# Substitutions in an antibody Fv against phosphoglucosamine mutase

The target was phosphoglucosamine mutase from Actinomycetes, possibly a single domain of it: MTVLPQELINVSVADKHAVAQAVSVKQAVADAEAELGERGRVLLRPSGTEQLVRVMVEATTLEAARGTAQRIADIVAKPLS

The starting Fv, numbered sequentially along each chain, was: VH: QVQLQESGPGLVKPSETLSLTCTVSGFIDDDDDYHWVRQAPGKGLEWLGVIFTDGEAFYNTPFTSRLTISVDTSKNQFSLKLSSVTAADTAVYYCARSNSTYFDHWGQGTLVTVSS VL: EIVLTQSPDFQSVTPKEKVTITCRASQSVVNLLHWYQQKPDQSPKLLIKHASTLLSGIPSRFSGSGSGTDFTLTINSLEAEDAATYYCQQGRRTPWTFGQGTKLEIK

Structure prediction before any mutation:
Amino acid sequence: MTVLPQELINVSVADKHAVAQAVSVKQAVADAEAELGERGRVLLRPSGTEQLVRVMVEATTLEAARGTAQRIADIVAKPLS
Amino acid sequence: QVQLQESGPGLVKPSETLSLTCTVSGFIDDDDDYHWVRQAPGKGLEWLGVIFTDGEAFYNTPFTSRLTISVDTSKNQFSLKLSSVTAADTAVYYCARSNSTYFDHWGQGTLVTVSS
Amino acid sequence: EIVLTQSPDFQSVTPKEKVTITCRASQSVVNLLHWYQQKPDQSPKLLIKHASTLLSGIPSRFSGSGSGTDFTLTINSLEAEDAATYYCQQGRRTPWTFGQGTKLEIK
């Protein structure tokens, strides 16, 4: 199986667990997976030791992986209400 | 204390596969990320990729067709296979640990020479 | 790809003087910029994480500053044992990248 293009962006956050559960973040991940189709993947992974979330995207083109990762990273970086 | 030790052949023929293993002493935490970094003689550091304990891997773009990183948590090991090597792949190869965005533990490094 | 450009490439310095090394990123890495020291035939050693946080066991003469794209490593009152090559590294986005290195030599 060929490795698809990938991007990982690390985002500092105030509360990594709250961000992982946020409705806006869950919606952004769902929208991205729908847009990328069955060949794409999105994974959010909180860091074990720091207030940091890893935004991990695999897509059929590098441009799509980077663009999707950046869009989700921007949402993850926003303060929670 | 986490310690990392690279092992594998120091000489590999062109067009063959470079294969290295990193042995982690102590416990592998589910939150740890394990990386391979290399340094050609007289040159700077080059990140090759990362593997997570669940087997997910991310590779530097030029290596996506030739590089495989894998993990065996039951043996506290992770591995690098780089296919179709040339002289340009001659380097010291380091394994390194991260639990964030920096490398807090490094192996001692192993020189791999690609030569006939 | 985020390119990190260090300055200077090389510097010859007298003990007890102050040394400043800069790292400029081609795009923002926020504070996910880290500094390493590497002596000949050794693996790199982490000195500073997140631009300014000094690791335990690292002498207080080392400090870091900056955010976004412009970062500085400072060694106040250089010691002979500080002769080494210094690298910055970003962990903001893949591929993770290093600066080209700054070699410090003691006069």
């Amino acid at each position: 199986m060929t490795v698809l293009p990938q991007e990982l962006i690390n985002v500092s956050v105030a509360d990594k667990h709250a961000v992982a559960q946020a409705v806006s973040v869950k919606q952004a991940v769902a929208d991205a997976e729908a847009e990328l189709g069955e060949r794409g993947r999105v994974l959010l992974r909180p860091s074990g030791t720091e207030q940091l979330v890893r935004v991990m995207v695999e897509a059929t083109t590098l441009e799509a992986a980077r663009g999707t990762a950046q869009r989700i990273a921007d949402i993850v970086a926003k303060p929670l209400s | 204390q986490v310690q990392l030790q690279e092992s594998g052949p120091g000489l590999v023929k062109p067009s063959e596969t470079l294969s290295l293993t990193c042995t982690v002493s102590g416990f592998i935490d589910d939150d740890d990320d394990y990386h391979w970094v290399r340094q050609a003689p007289g040159k700077g550091l080059e990140w090759l990729g990362v593997i997570f304990t669940d087997g997910e891997a991310f590779y530097n773009t030029p290596f996506t067709s030739r590089l495989t990183i894998s993990v065996d948590t039951s043996k506290n090991q992770f591995s690098l296979k780089l296919s179709s090597v040339t002289a340009a792949d001659t380097a010291v190869y380091y394994c390194a640990r991260s639990n964030s965005t920096y490398f807090d533990h490094w192996g001692q490094g192993t020189l791999v020479t690609v030569s006939s | 790809e985020i390119v990190l450009t260090q300055s200077p490439d090389f510097q010859s310095v007298t003990p007890k003087e102050k040394v400043t090394i800069t790292c400029r990123a081609s795009q923002s890495v926020v504070n996910l910029l880290h500094w390493y020291q590497q002596k000949p035939d050794q693996s790199p050693k982490l000195l500073i994480k997140h631009a300014s946080t000094l690791l335990s066991g690292i002498p207080s003469r080392f400090s870091g500053s900056g955010s976004g794209t412009d970062f500085t490593l400072t060694i106040n009152s250089l010691e002979a044992e500080d002769a080494a090559t210094y690298y910055c590294q970003q962990g903001r986005r893949t591929p993770w990248t290093f600066g080209q290195g700054t070699k410090l030599e003691i006069k």

All structures and binding effects here came from computation rather than measurement.

## The CDR3 loops

The first candidate carried heavy N99Y in CDR-H3. The asparagine lay against target T49 and hydrogen-bonded to it, with backbone hydrogen bonds to target S47 and T49 as well. Predicted binding strength was lower than for the starting design. Tyrosine still touched T49 but made none of those bonds, and heavy F52 lost contact with target R45, R54 and M56. The ring was probably too bulky to sit beside this target loop.

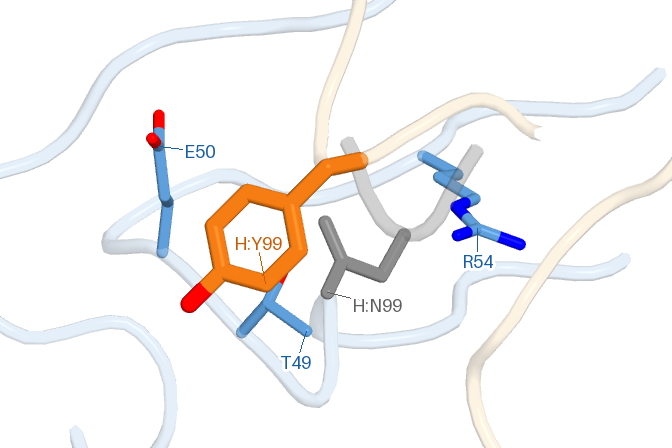
Heavy N99Y, with the old side chain in gray, the new one in orange, and target T49, E50 and R54 in blue. Throughout, dashed lines are the polar contacts of just the one model drawn; the discussion ignores those that don't recur across predictions.

Light R92H replaced a CDR-L3 arginine that rested on target I9 and hydrogen-bonded to the backbone of target N10. In the model, it appeared neutral. Histidine lost the I9 contact but kept the bonds to N10, suggesting that packing on I9 from here was dispensable.

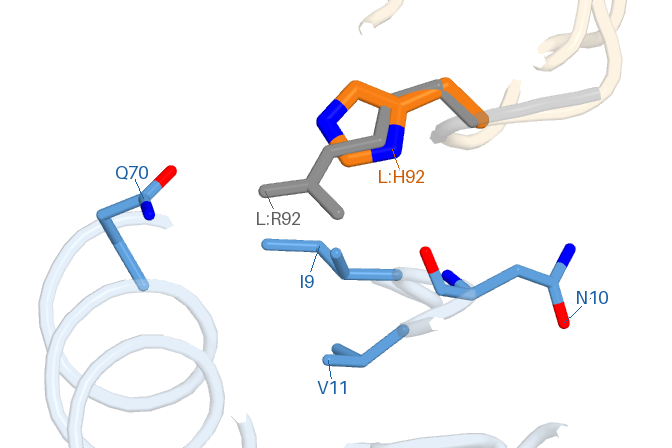
Light R92H beside target I9, N10, V11 and Q70.

## CDR-H1 and the light-chain loops

Heavy I28L altered a CDR-H1 residue with no persistent target contact. Binding was predicted to improve, and this candidate became the working design. Leucine did not engage the target either, while light L32 lost contact with target L52 and light K49 lost its salt bridge to target E50. The contacts did not explain the gain.

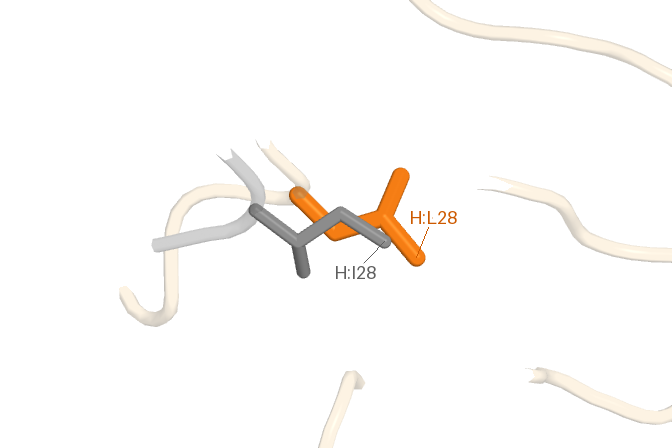
Heavy I28L, with no target residue near enough to be drawn.

Light L32V shortened a CDR-L1 side chain that leaned on target N10. With valine in the sequence, computed affinity was lower. The position no longer touched the target consistently, probably because valine, which branches close to the backbone, could not reach N10.

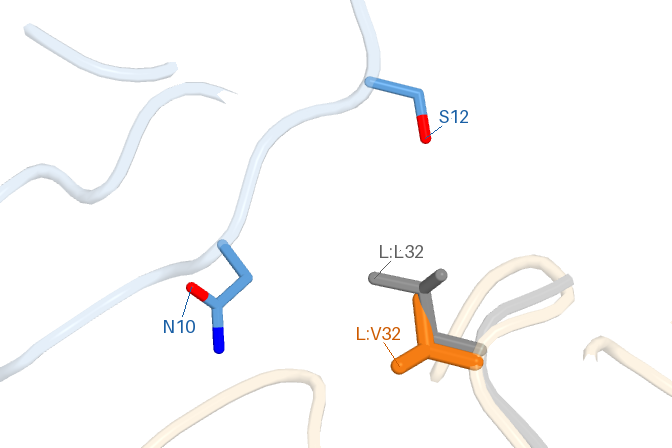
Light L32V with target N10 and S12.

Light R92S returned to the arginine that met target I9 and the N10 backbone. The model indicated that binding would probably be unaffected. Serine kept only the backbone-to-backbone hydrogen bond with N10. Together with the histidine result, this suggested that the position contributed mainly through its main chain.

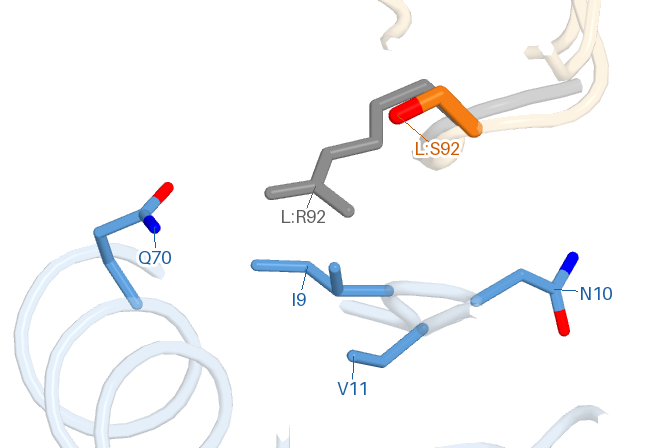
Light R92S beside target I9, N10, V11 and Q70.

Light L32N put an amide in place of the leucine touching target N10. The target was expected to be held about as tightly as by the working design, which kept leucine. Asparagine just grazed target N10 and S12. Like leucine, it branches one carbon farther out than valine, so shape and reach may have mattered more here than hydrophobicity.

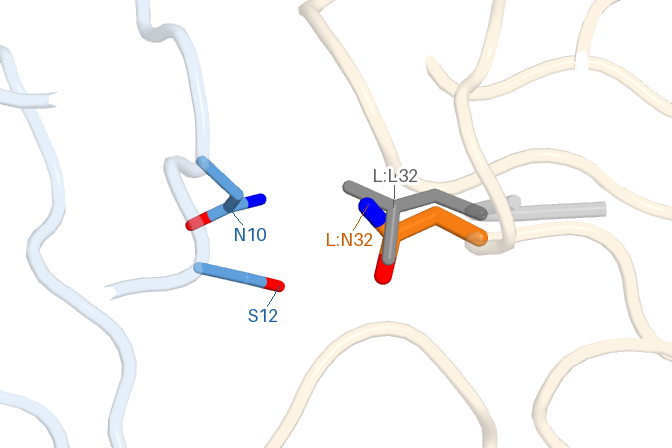
Light L32N with target N10 and S12.

Light R93L replaced a CDR-L3 arginine that lay across target E7 and I9, formed a salt bridge with E7 and hydrogen-bonded to target Q70. Predicted binding strength fell far below that of the working design. Leucine retained only the I9 contact, and neighboring light R92 lost its packing on I9 and a hydrogen bond to the target N10 backbone. The site evidently favored a long, positively charged hydrogen-bond donor, a role no hydrocarbon side chain can fill.

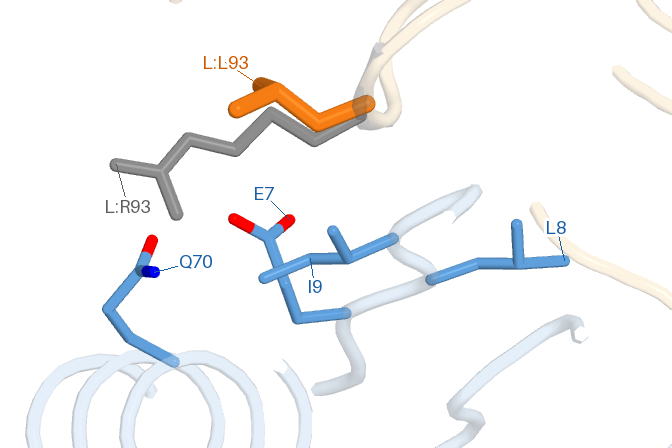
Light R93L among target E7, L8, I9 and Q70.

## CDR-H2 and the CDR3 loops

Heavy E56Q removed a CDR-H2 charge that paired with target R41 but also sat near the like charge of target E58. The substitution appeared neutral in the prediction and was not kept. Glutamine gave up the salt bridge and settled against target M56. The lost attraction and the relieved repulsion may have roughly cancelled.

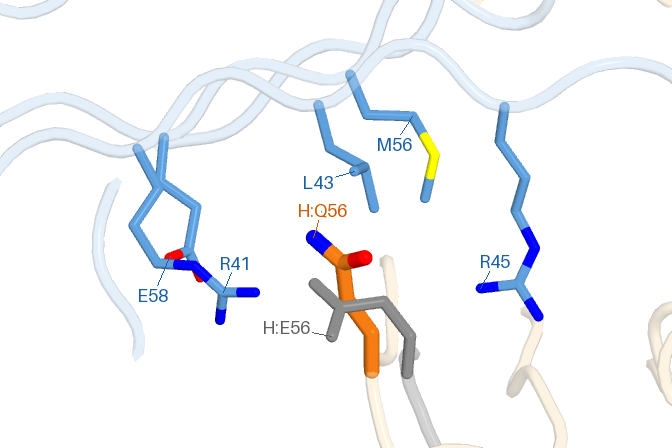
Heavy E56Q with target R41, L43, R45, M56 and E58.

Heavy S100P changed a CDR-H3 serine that touched target E50 and hydrogen-bonded to it. Modelled binding improved, and the substitution joined heavy I28L in the working design. Proline packed against target E50 and L52. The serine's hydrogen bond disappeared, as did the backbone bonds from heavy N99 to target S47 and T49 and the contact of heavy T101 with L52. The ring's nonpolar surface, perhaps helped by a stiffer loop, seemed to outweigh those losses.

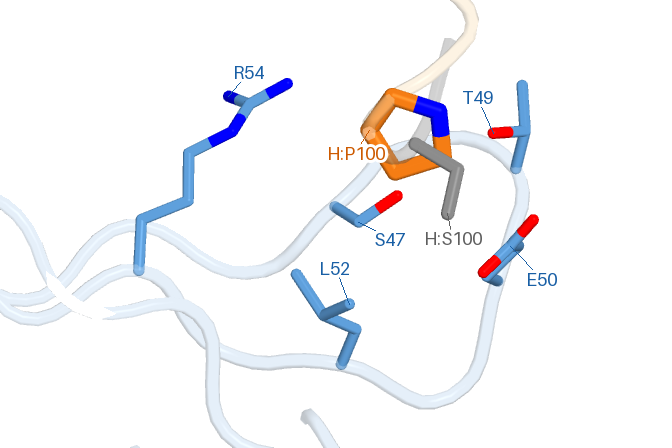
Heavy S100P with target S47, T49, E50, L52 and R54.

Light T94K replaced a CDR-L3 threonine that hydrogen-bonded to target E7 and the backbone of target L8, while also packing on L8 and pairing with it main chain to main chain. Once lysine was in place, predicted affinity dropped. Lysine lay along target Q6 and L8 and kept the main-chain pairing, but the other hydrogen bonds were gone. Threonine's hydroxyl, held close to the backbone, probably suited the edge of this strand better than a long, flexible amine.

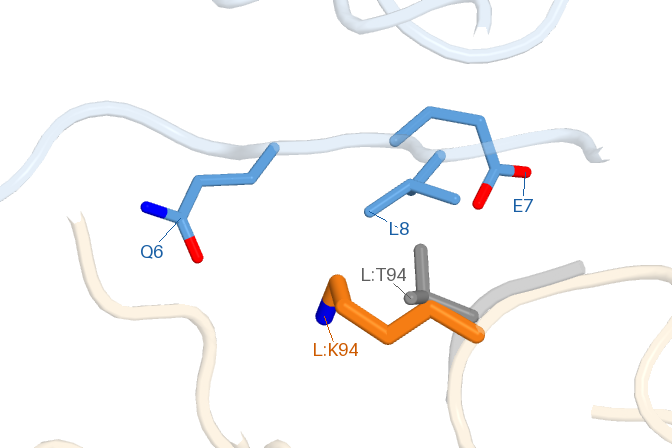
Light T94K alongside target Q6, E7 and L8.

Heavy N99S trimmed the asparagine, which by then engaged only target T49, through packing and a hydrogen bond. By the calculation, binding would probably stay about the same, and asparagine was retained. Serine merely brushed target T49 and E50. Compared with the earlier tyrosine, this suggested that avoiding bulk mattered more than the bond to T49, although tyrosine was tried before the adjacent proline arrived.

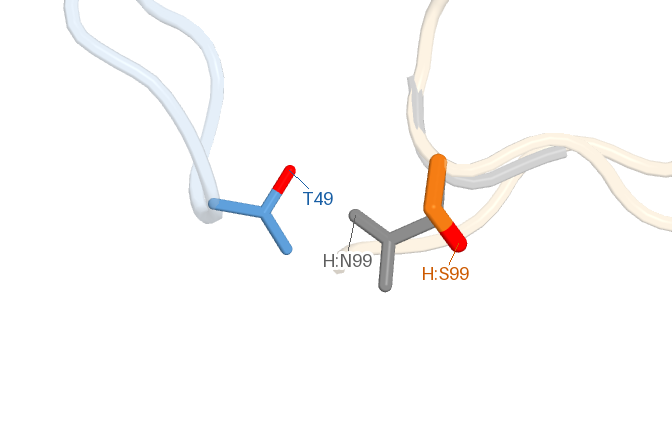
Heavy N99S next to target T49.

Heavy T101V swapped a hydroxyl for a methyl on a CDR-H3 residue resting against target N10. The target was predicted to be held more weakly. Valine kept that contact and added target L52, while light T94 lost its hydrogen bond to target E7. Since the two side chains are nearly the same shape, polarity may have been useful here, though the residue's own contacts did not account for the decline.

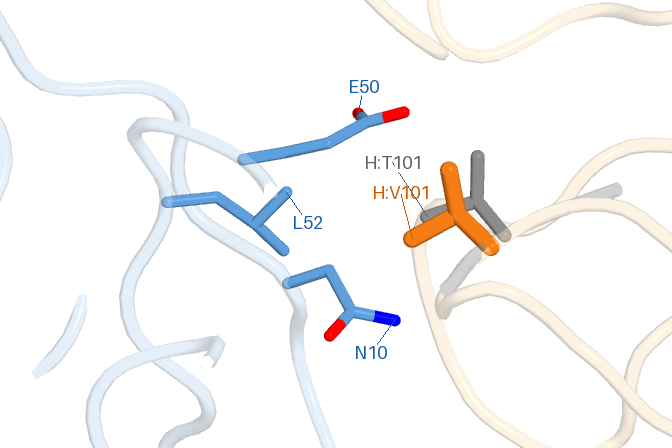
Heavy T101V with target N10, E50 and L52.

Heavy E56L revisited the glutamate, which still bridged to target R41 near target E58 and now also touched target M56. Computed binding strength was higher than for the working design, and the substitution was carried forward. Leucine contacted only M56. Glutamine had also removed the charge without a clear benefit, so the likely advantage was a better hydrophobic match to the methionine.

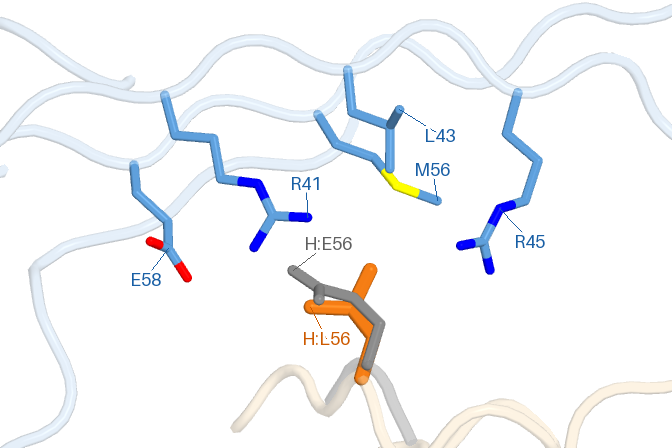
Heavy E56L with target R41, L43, R45, M56 and E58.

## Aromatic residues facing the target's strands

Heavy F52Y added a hydroxyl to a CDR-H2 ring seated on target L8, R54 and M56. The modelled effect appeared neutral, so phenylalanine stayed. Tyrosine touched the same residues, implying that the ring did the work and the hydroxyl was simply tolerated.

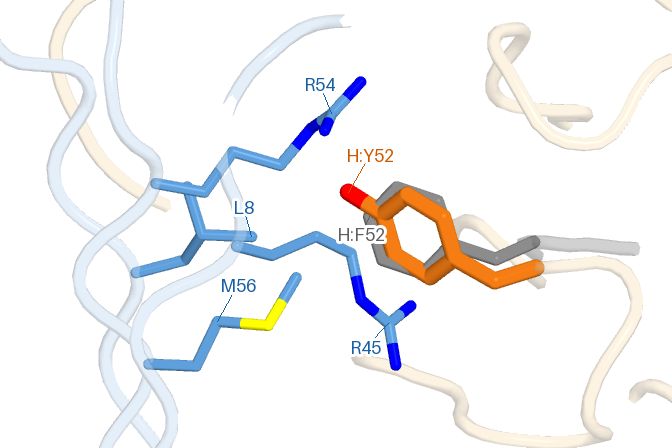
Heavy F52Y with target L8, R45, R54 and M56.

Light W96N replaced a CDR-L3 tryptophan that only skimmed target N10. Predicted binding was essentially unchanged, and tryptophan was retained. Asparagine made no lasting contact with the target, so the large ring had probably contributed little directly.

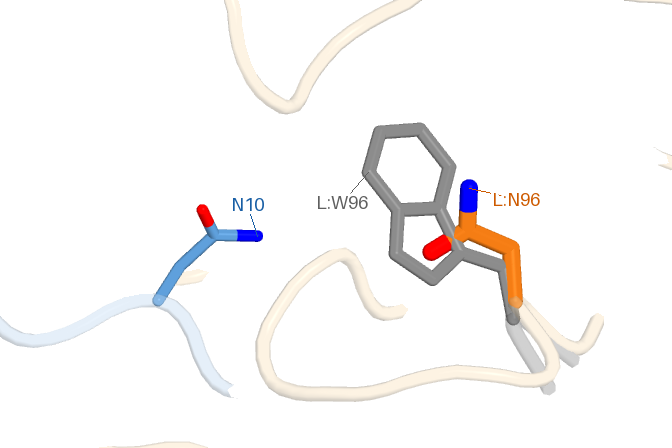
Light W96N near target N10.

## The interface as a whole

The best design combined heavy I28L, S100P and E56L. It was predicted to bind far better than the starting Fv, and its interface was modelled with confidence.

Its sequence was: VH: QVQLQESGPGLVKPSETLSLTCTVSGFLDDDDDYHWVRQAPGKGLEWLGVIFTDGLAFYNTPFTSRLTISVDTSKNQFSLKLSSVTAADTAVYYCARSNPTYFDHWGQGTLVTVSS VL: EIVLTQSPDFQSVTPKEKVTITCRASQSVVNLLHWYQQKPDQSPKLLIKHASTLLSGIPSRFSGSGSGTDFTLTINSLEAEDAATYYCQQGRRTPWTFGQGTKLEIK

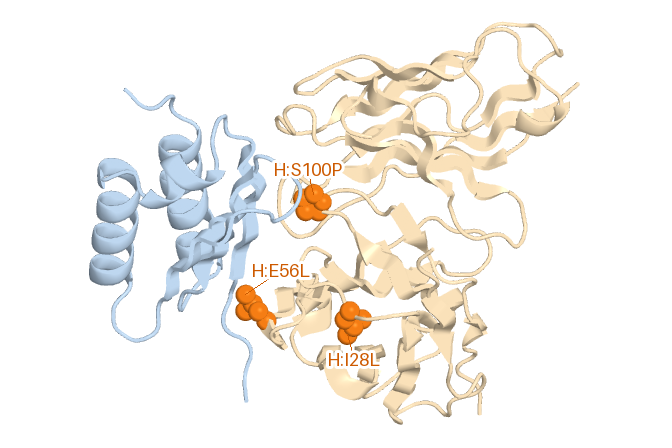
The final complex, with the target in pale blue, the binder in pale orange and the side chains that differ from the start as orange spheres.

The predictions favored a binder that laid CDR-L3 along target E7 to N10. Light 93 did best as arginine, reaching target E7 and Q70, and light 94 as a short, hydrogen-bonding threonine. Light 92 accepted different side chains with its backbone pairing intact. Near target N10, the models preferred threonine at heavy 101 and leucine or asparagine at light 32.

On the heavy side, they favored an aromatic ring at 52, leucine at 56 against target M56, a compact residue at 99, and proline at 100 against target E50 and L52. Leucine at heavy 28 helped for reasons that remained unclear. Heavy F58 packed across target Q6 to L8 and M56, and heavy D33 and D54 formed salt bridges with target R54 and R45 respectively, but none of these was varied.

The choice to avoid most, by these predictions, was leucine in place of light R93. They also argued against a bulky ring at heavy 99, lysine at light 94, and valine at either light 32 or heavy 101.